# Editing a nanobody against a Bacillales autolysin

The target is an autolysin from Bacillales: MKIIQKNFQFLESFEPLEKVQNIIVHHTSRAHMTADECHEFHQKERGWSGIGYNYFIEKNGNIIEGRGQHVGAHAYGHNRTSIGICITGDFDIETPTNQQWTSFLWLSSYMMKLYNLQPNQVLGHRELEGVQKSCPGILIDLDEVRSQVMEYITM

The starting nanobody, numbered sequentially like the target: QVQLVESGGGLVQAGGSLRLSCAASGRTSSTDLLGWFRQAPGKERDIVAAILIDKDKIYYADSVKGRFTISRDNAKNTVYLQMNSLKPEDTAVYYCNAASRRRGTRETYSSWGQGTQVTVSS

Computed backbone of the complex, before any changes:
């Protein structure tokens, strides 16, 4: 497994992440959005510097570096203390591919080792206080996600 | 494969109630989720409530908890959404959705109803 660098053009530089307390899981709510399309969408439709996620997992399981280990724009009030991993899809109506799921588990374990995190620090966006949406999708059972992350890191 | 027909929408005053119905027909045996979604003008579609059939669990969006109740009648292949204490922000087109698993895979696909308008006046 590896993290692909696409050399996105950001309109500004970002602060490095110093204290990561969580991995926060997102979806795009779009069945077919690529990392390049997400970068353009965040720039052109939201007025952001570029893709807000730290990492983006495409339908084929490719792990694309977004903002990497820098402060993202993915979870209001949590950007400075979290890694945002977006898995592209609309998981209110579908499920991730096997390749996406394999990549998510690998990436989560890699980030957990890097930032000394435990499985209970892997959260879905909707689990954050004050969030009123279903992200990362209702078909994603977040207790099951944490259970599978635990199983993965103990292999 | 699954065909869905919604009914029960309409105009109601704030504080009022409506009951939406979604009649399902066709192949329903591989369905993982039956749910209600809504879309207000100019906004993205949002999930409102869902029955997760394999997990025997019900999900409600925070904005509707305690006010809306999803249920189903398996004999009639019908899913209901009882909407109480309606607010103007509940105004939207409401869609019924069935998420079904493709045979022999983990992939799912959605079937949607045509939508029913709910308008809550202040």
């Amino acid at each position: 497994m590896k993290i692909i660098q696409k050399n996105f053009q950001f309109l500004e530089s970002f602060e490095p992440l110093e204290k990561v307390q969580n991995i926060i899981v997102h979806h795009t709510s779009r069945a077919h959005m690529t990392a390049d399309e997400c970068h353009e969408f965040h720039q052109k439709e939201r007025g952001w510097s570029g893709i807000g996620y730290n990492y983006f997992i495409e339908k084929n399981g490719n792990i694309i570096e977004g903002r990497g280990q820098h402060v993202g724009a993915h979870a209001y009030g949590h950007n400075r203390t979290s890694i945002g991993i977006c898995i592209t899809g609309d998981f209110d109506i579908e499920t991730p591919t096997n390749q996406q799921w394999t990549s998510f588990l690998w990436l989560s374990s890699y980030m957990m080792k890097l930032y000394n995190l435990q499985p209970n620090q892997v959260l879905g966006h909707r689990e954050l206080e004050g969030v009123q949406k279903s992200c990362p999708g209702i078909l994603i059972d977040l207790d099951e996600v944490r259970s599978q992350v635990m199983e993965y890191i103990t292999m | 494969q699954v065909q869905l027909v919604e009914s029960g929408g309409g105009l109601v005053q704030a504080g009022g109630s409506l009951r939406l119905s979604c009649a399902a027909s066709g192949r329903t045996s591989s369905t993982d989720l039956l749910g209600w979604f809504r879309q207000a003008p100019g906004k993205e579609r949002d999930i409102v409530a869902a029955i997760l059939i394999d997990k025997d669990k019900i999900y409600y969006a925070d904005s509707v908890k305690g006010r809306f109740t999803i249920s189903r009648d398996n004999a009639k292949n019908t899913v209901y959404l009882q909407m109480n204490s309606l607010k103007p922000e509940d105004t939207a087109v409401y869609y019924c959705n069935a998420a079904s698993r493709r045979r022999g895979t983990r992939e799912t696909y959605s079937s949607w109803g045509q939508g029913t308008q709910v308008t809550v006046s202040s």

Every structure and outcome here is computed rather than measured.

## CDR3 and the target's Ile93 loop

Which direction does predicted binding move with A99K/T108I? The binder's Ala99 grazes target Ile93 and Leu139, while its Thr108 hydrogen-bonds to the backbone of target Ile93 and Thr95.

Downward, and no reliable pose emerges. Isoleucine lacks threonine's hydroxyl, and lysine puts a charge beside greasy side chains, so either edit could be responsible.

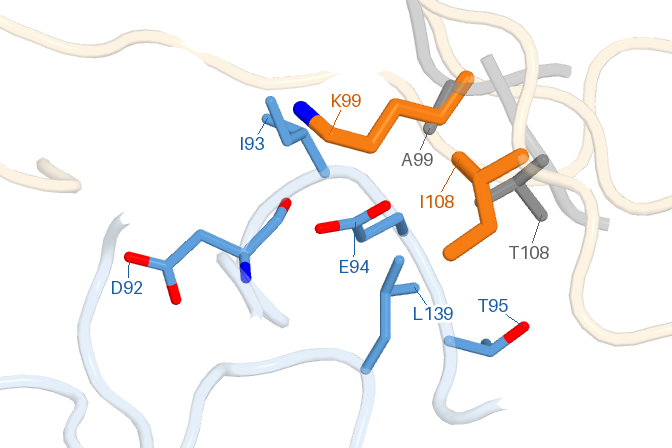
A99K/T108I overlaid on the parent's pose near target Ile93, Thr95 and Leu139, with old side chains gray, new ones orange and target residues blue. The close-ups each come from a single predicted structure, whose polar contacts are dashed; only those that persist from model to model count as bonds in the text.

What would you expect from A99M/S110W? Ala99 again gives up its light contact, and the binder's Ser110 its hydrogen bond to the backbone of target Ile93.

Expect weaker binding, with no dependable placement. Both replacements are larger and may crowd this loop.

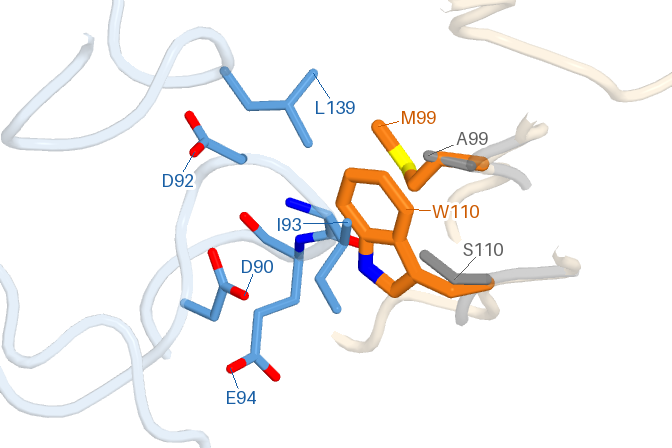
A99M/S110W overlaid on the parent's pose near target Asp92, Ile93 and Leu139.

Does Y59M/S110F hold onto the target as well as before? Tyr59, in CDR2, rests against target Ser134 and Ile138, and Ser110 supplies that same backbone bond.

No, it is predicted to hold less well, and its position is uncertain. Methionine gives up a flat packing face, and phenylalanine has no hydroxyl to offer.

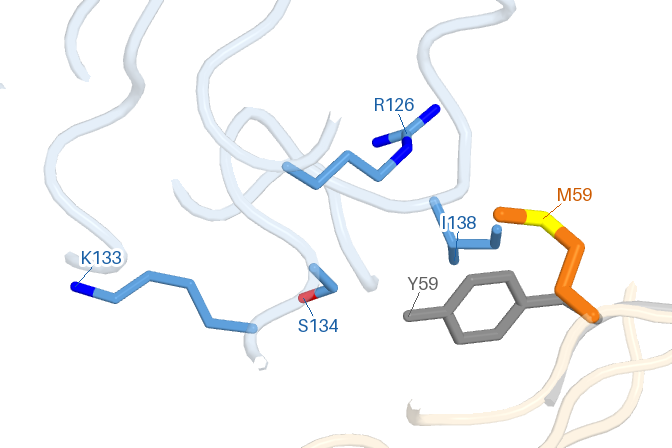
Y59M overlaid on the parent's pose near target Ser134 and Ile138.

How does R102Q/T108G look for binding? In CDR3, Arg102 has no lasting contact, while Thr108 bonds to the target's backbone.

Poor: predicted binding deteriorates, without a settled pose. Glycine removes the hydroxyl and may loosen CDR3, though R102Q could also contribute.

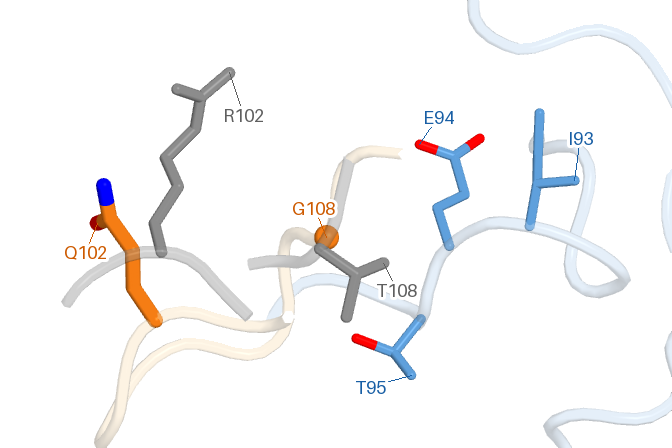
R102Q/T108G overlaid on the parent's pose near target Ile93, Glu94 and Thr95.

## Around the target's Ile138 and Leu139

What's the verdict on L33K/T108S? Leu33, in CDR1, lies against target Ile138 and Leu139, and Thr108 still bonds to target Ile93 and Thr95.

Favorable: predicted binding is stronger, and this candidate becomes the parent. Lys33 keeps the packing and adds a hydrogen bond to the backbone of target Asp92. Ser108 bonds to both the backbone and side chain of target Thr95. Elsewhere, the binder's Arg102 gains hydrogen bonds to target Thr95 and Pro96, while Arg106 and Ser110 lose theirs. Lysine plausibly fits because its hydrocarbon stem packs while its tip reaches a carbonyl, but neither edit is tested alone.

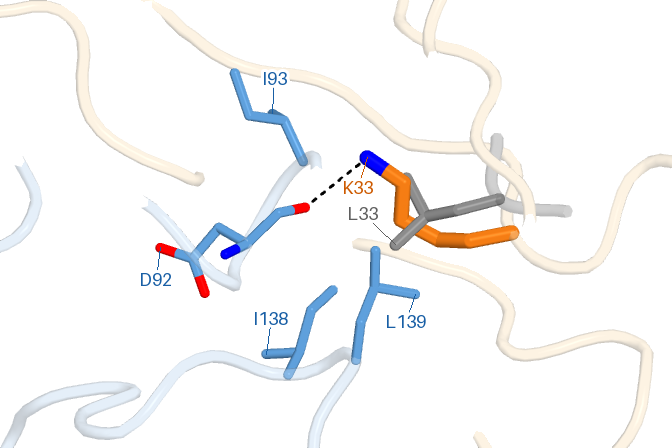
L33K with target Asp92, Ile93, Ile138 and Leu139.

If the binder carried K33L/R101I, would it bind more strongly? Lys33 has the contacts just described. Arg101, in CDR3, leans on target Thr95 and Leu139 and hydrogen-bonds to the latter's backbone.

No, predicted binding weakens sharply, leaving no trustworthy pose. Neither new side chain can hydrogen-bond, which may matter, although the starting design does dock with Leu33.

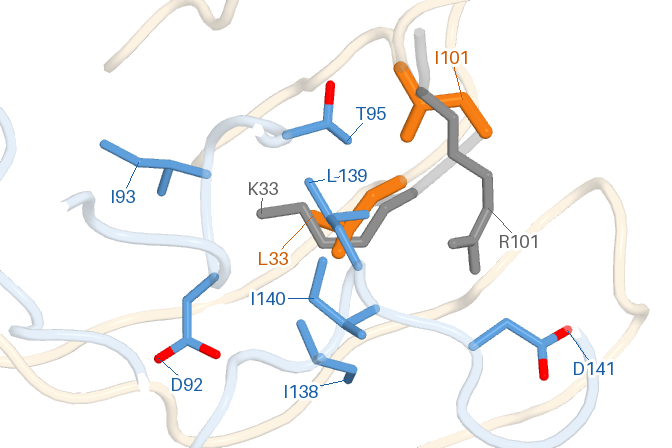
K33L/R101I with target Asp92, Thr95, Ile138 and Leu139.

Which way does predicted binding move with K55Y/R101F? Arg101 is again replaced beside target Leu139, along with CDR2's Lys55, which lies against target Asp141 and forms salt bridges with it and Glu144.

Steeply downward, with no clear docking position. Tyrosine cannot supply the positive charge those acids favor, and phenylalanine may be an awkward fit at 101.

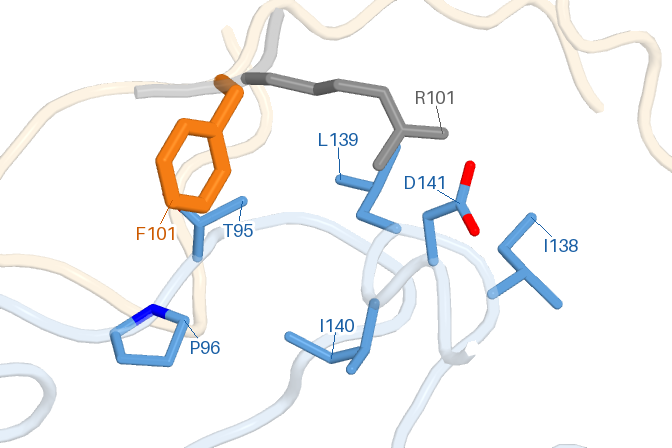
R101F overlaid on the parent's pose near target Thr95, Leu139 and Asp141.

What would you expect from L52F/K55V? The binder's Leu52 sits against target Ile138, and Lys55 pairs with the acidic patch.

Expect much weaker binding and no reliable pose. Valine is short and uncharged, so lost salt bridges are a likely cause. Phenylalanine may also crowd target Ile138.

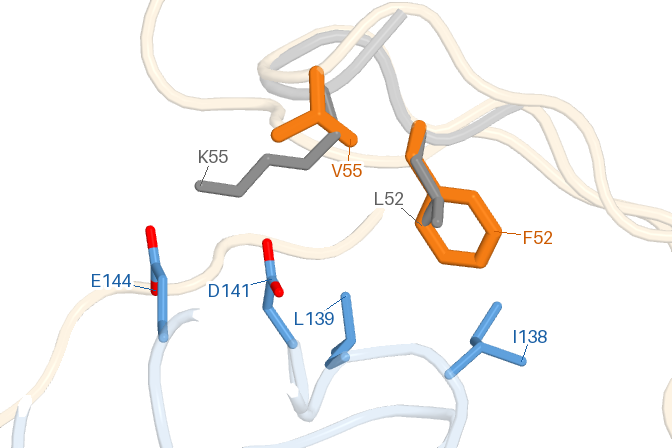
L52F/K55V overlaid on the parent's pose near target Ile138, Asp141 and Glu144.

Does K55T/S108Y hold on as well as the parent? Lys55 engages target Asp141 and Glu144, and Ser108 hydrogen-bonds to target Thr95.

No, it is predicted to hold far less well and cannot be placed with confidence. Threonine is polar but uncharged, and tyrosine carries its hydroxyl much farther out than serine, so both contacts could suffer.

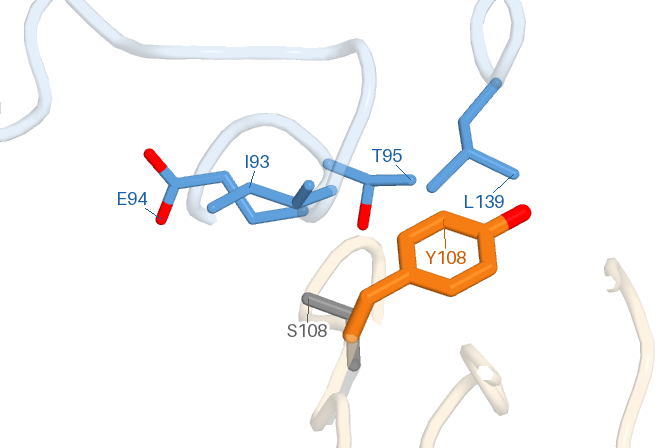
S108Y overlaid on the parent's pose near target Glu94, Thr95 and Leu139.

How does Y59R/R101F look? The binder's Tyr59 covers target Ser134 and Ile138, while Arg101 meets target Thr95 and Leu139.

Very poor: predicted binding falls a long way, and the pose is unresolved. Arginine may be a bad substitute for a ring against isoleucine. R101F is suspect again, but never appears alone.

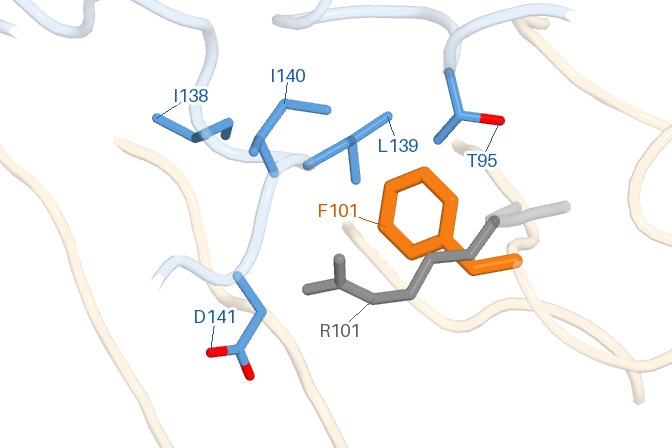
R101F overlaid on the parent's pose near target Thr95, Ile138 and Leu139.

What's the verdict on K33S/Y59H? Lys33 reaches target Asp92, Ile138 and Leu139, and Tyr59 shares the Ile138 surface.

Unfavorable: predicted binding is weaker, and the pose shifts. His59 keeps tyrosine's partners, but Ser33 only brushes target Leu139, probably because it is too short. Lys55 loses its bridge to target Glu144, and CDR3 trades the Arg102 bonds for contacts through Arg106 and Glu107.

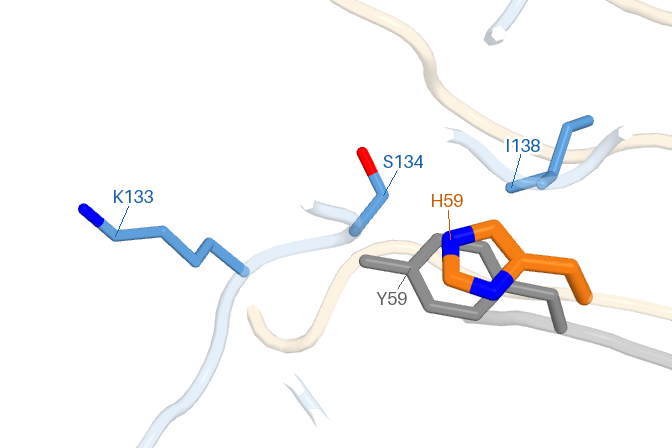
Y59H with target Lys133, Ser134 and Ile138.

## The base of CDR3 and the CDR2 face

Would N97D/S100Q strengthen binding? The binder's Asn97 just reaches target Ile93, and its Ser100 has no consistent partner.

No, it is predicted to weaken, with no convincing pose. Such sparse contacts explain little, though the new aspartate may be repelled by target Asp92.

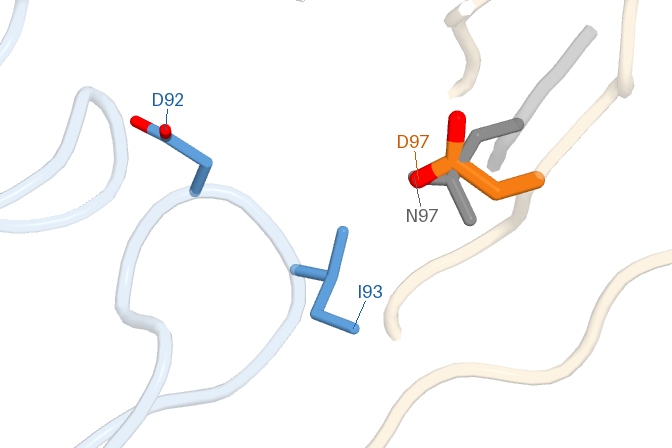
N97D with target Asp92 and Ile93.

Which direction does predicted binding take with Y59W/A99V? Tyr59 rests on target Ser134 and Ile138, and Ala99 skims target Ile93 and Leu139.

Upward, and both edits carry forward. Trp59 keeps the same partners with a broader ring, and Val99 now packs properly against both hydrophobic residues. Ser110 regains its bond to target Ile93, while Arg102 loses its bonds. Compact valine may fill a gap that lysine and methionine overshoot, though Trp59 could equally account for the gain.

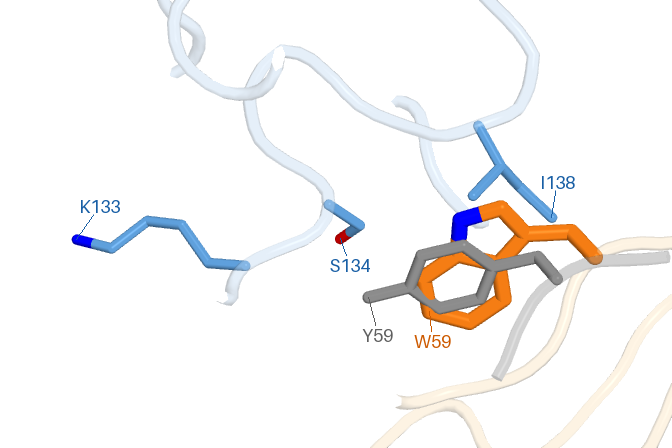
Y59W with target Lys133, Ser134 and Ile138.

What would you expect from K57I/E107Q? The binder's Lys57 lightly touches target Asp141, and its Glu107 grazes target Thr95, Thr97 and Asn98.

Expect weaker binding. Ile57 makes no lasting contact, Gln107 remains peripheral, and Lys55 loses its bridge to target Glu144. Less positive charge may leave CDR2 less firmly seated on the acidic patch.

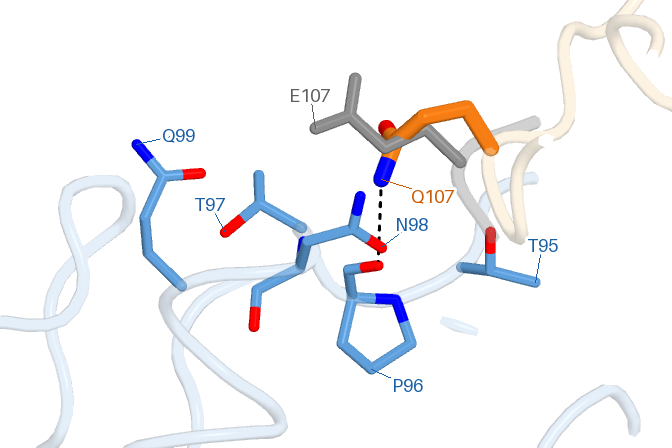
E107Q with target Thr95, Pro96, Thr97 and Asn98.

Does K57M/S108E hold on as well as before? Lys57 sits at the edge of target Asp141, and in this parent Ser108 bonds through its own backbone to target Thr95.

No, its predicted hold is far weaker, with no secure pose. The edits remove a positive charge and add a negative one against an acidic surface, and glutamate may also be too long for position 108.

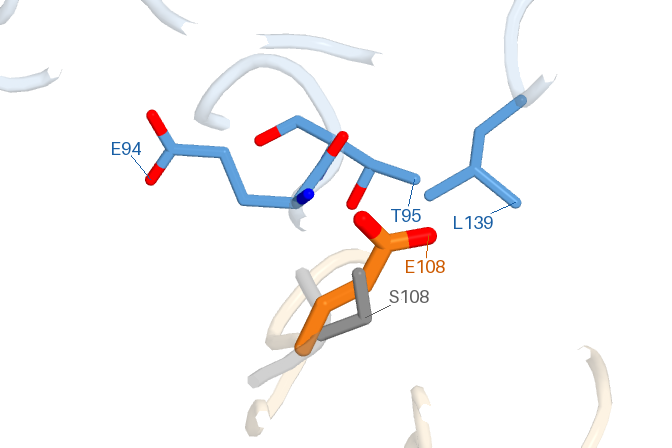
S108E overlaid on the parent's pose near target Glu94, Thr95 and Leu139.

## Beside the target's Thr95 and Asp141

How does D32L/R101L look for binding? In the current parent, neither CDR1's Asp32 nor CDR3's Arg101 contacts the target consistently.

Very promising: predicted binding improves greatly, making this the new parent. Leu32 only brushes target Thr95 and Leu139, and Leu101 has no regular contact. Elsewhere, Lys57 gains a salt bridge to target Asp143, and Ser108 packs against target Thr95.

These changes do not fully explain so large a gain. Removing Asp32 may ease repulsion from the target, or the leucines may settle the loops. The earlier isoleucine and phenylalanine at 101 came with other edits, and in a parent where Arg101 touched the target.

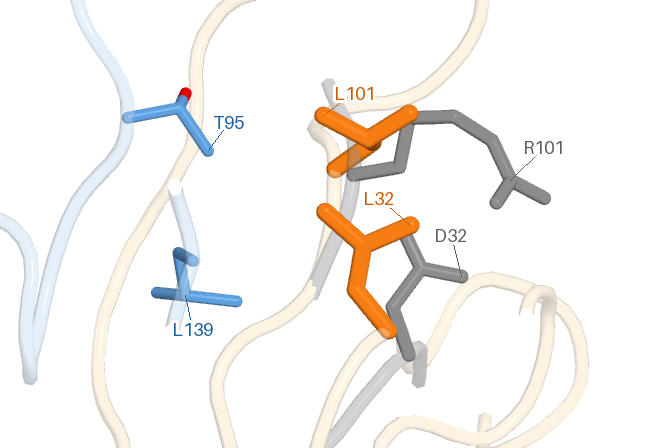
D32L/R101L with target Thr95 and Leu139.

What's the verdict on K55M/S108N? Lys55 lies against target Asp141 and bridges to Glu144, while Ser108 nestles against target Thr95 and hydrogen-bonds to it.

Strongly unfavorable: predicted binding is much weaker, and no reliable pose remains. Methionine resembles lysine without the charge, and asparagine may not reproduce serine's close fit.

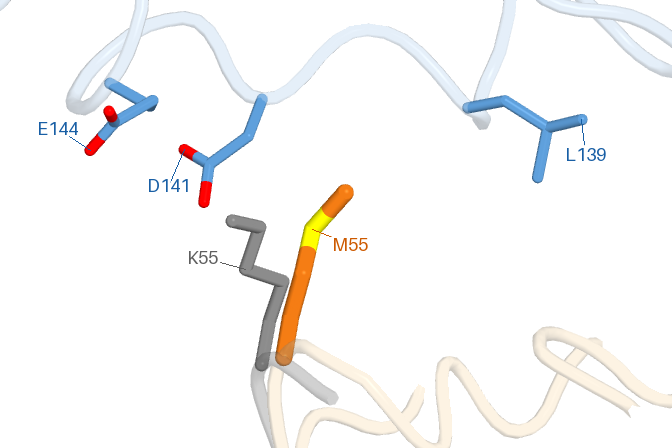
K55M with target Leu139, Asp141 and Glu144.

## What this target wants

The best design carries D32L/L33K/Y59W/A99V/R101L/T108S. It is predicted to bind far better than the start, with moderate confidence in the modelled interface.

Its sequence is: QVQLVESGGGLVQAGGSLRLSCAASGRTSSTLKLGWFRQAPGKERDIVAAILIDKDKIWYADSVKGRFTISRDNAKNTVYLQMNSLKPEDTAVYYCNAVSLRRGTRESYSSWGQGTQVTVSS

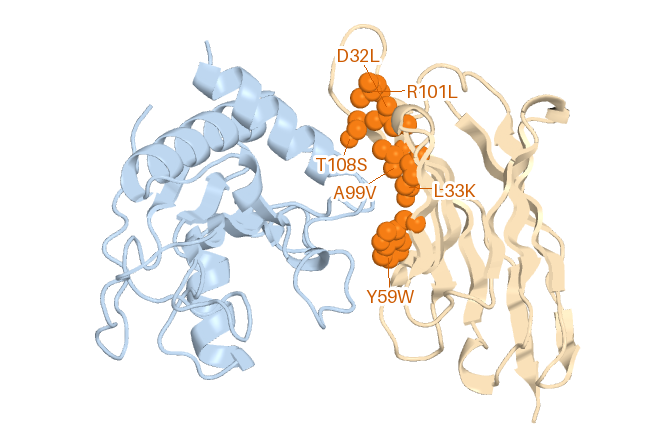
The final complex, with the target pale blue, the binder pale orange and side chains that differ from the start as orange spheres.

The predictions favor hydrophobic cover for target Ile93, Ile138 and Leu139. On the binder, that means compact Val99, a broad aromatic ring at 59, Leu52, and the unedited framework residues Phe37, Ile47 and Trp112. Lys33 joins this packing while reaching the backbone of target Asp92.

Around that core, they favor lysines at binder positions 55 and 57, facing target Asp141, Asp143 and Glu144, and small hydroxyl side chains at 108 and 110 for target Thr95 and the Ile93 backbone. Leucines at 32 and 101 are favored together, despite little direct contact.

They argue against removing the CDR2 lysines, adding acidic residues near the interface, or putting long side chains at 99, rings at 110, or anything but serine or threonine at 108. Because every candidate changes two residues, each single-position preference remains an inference.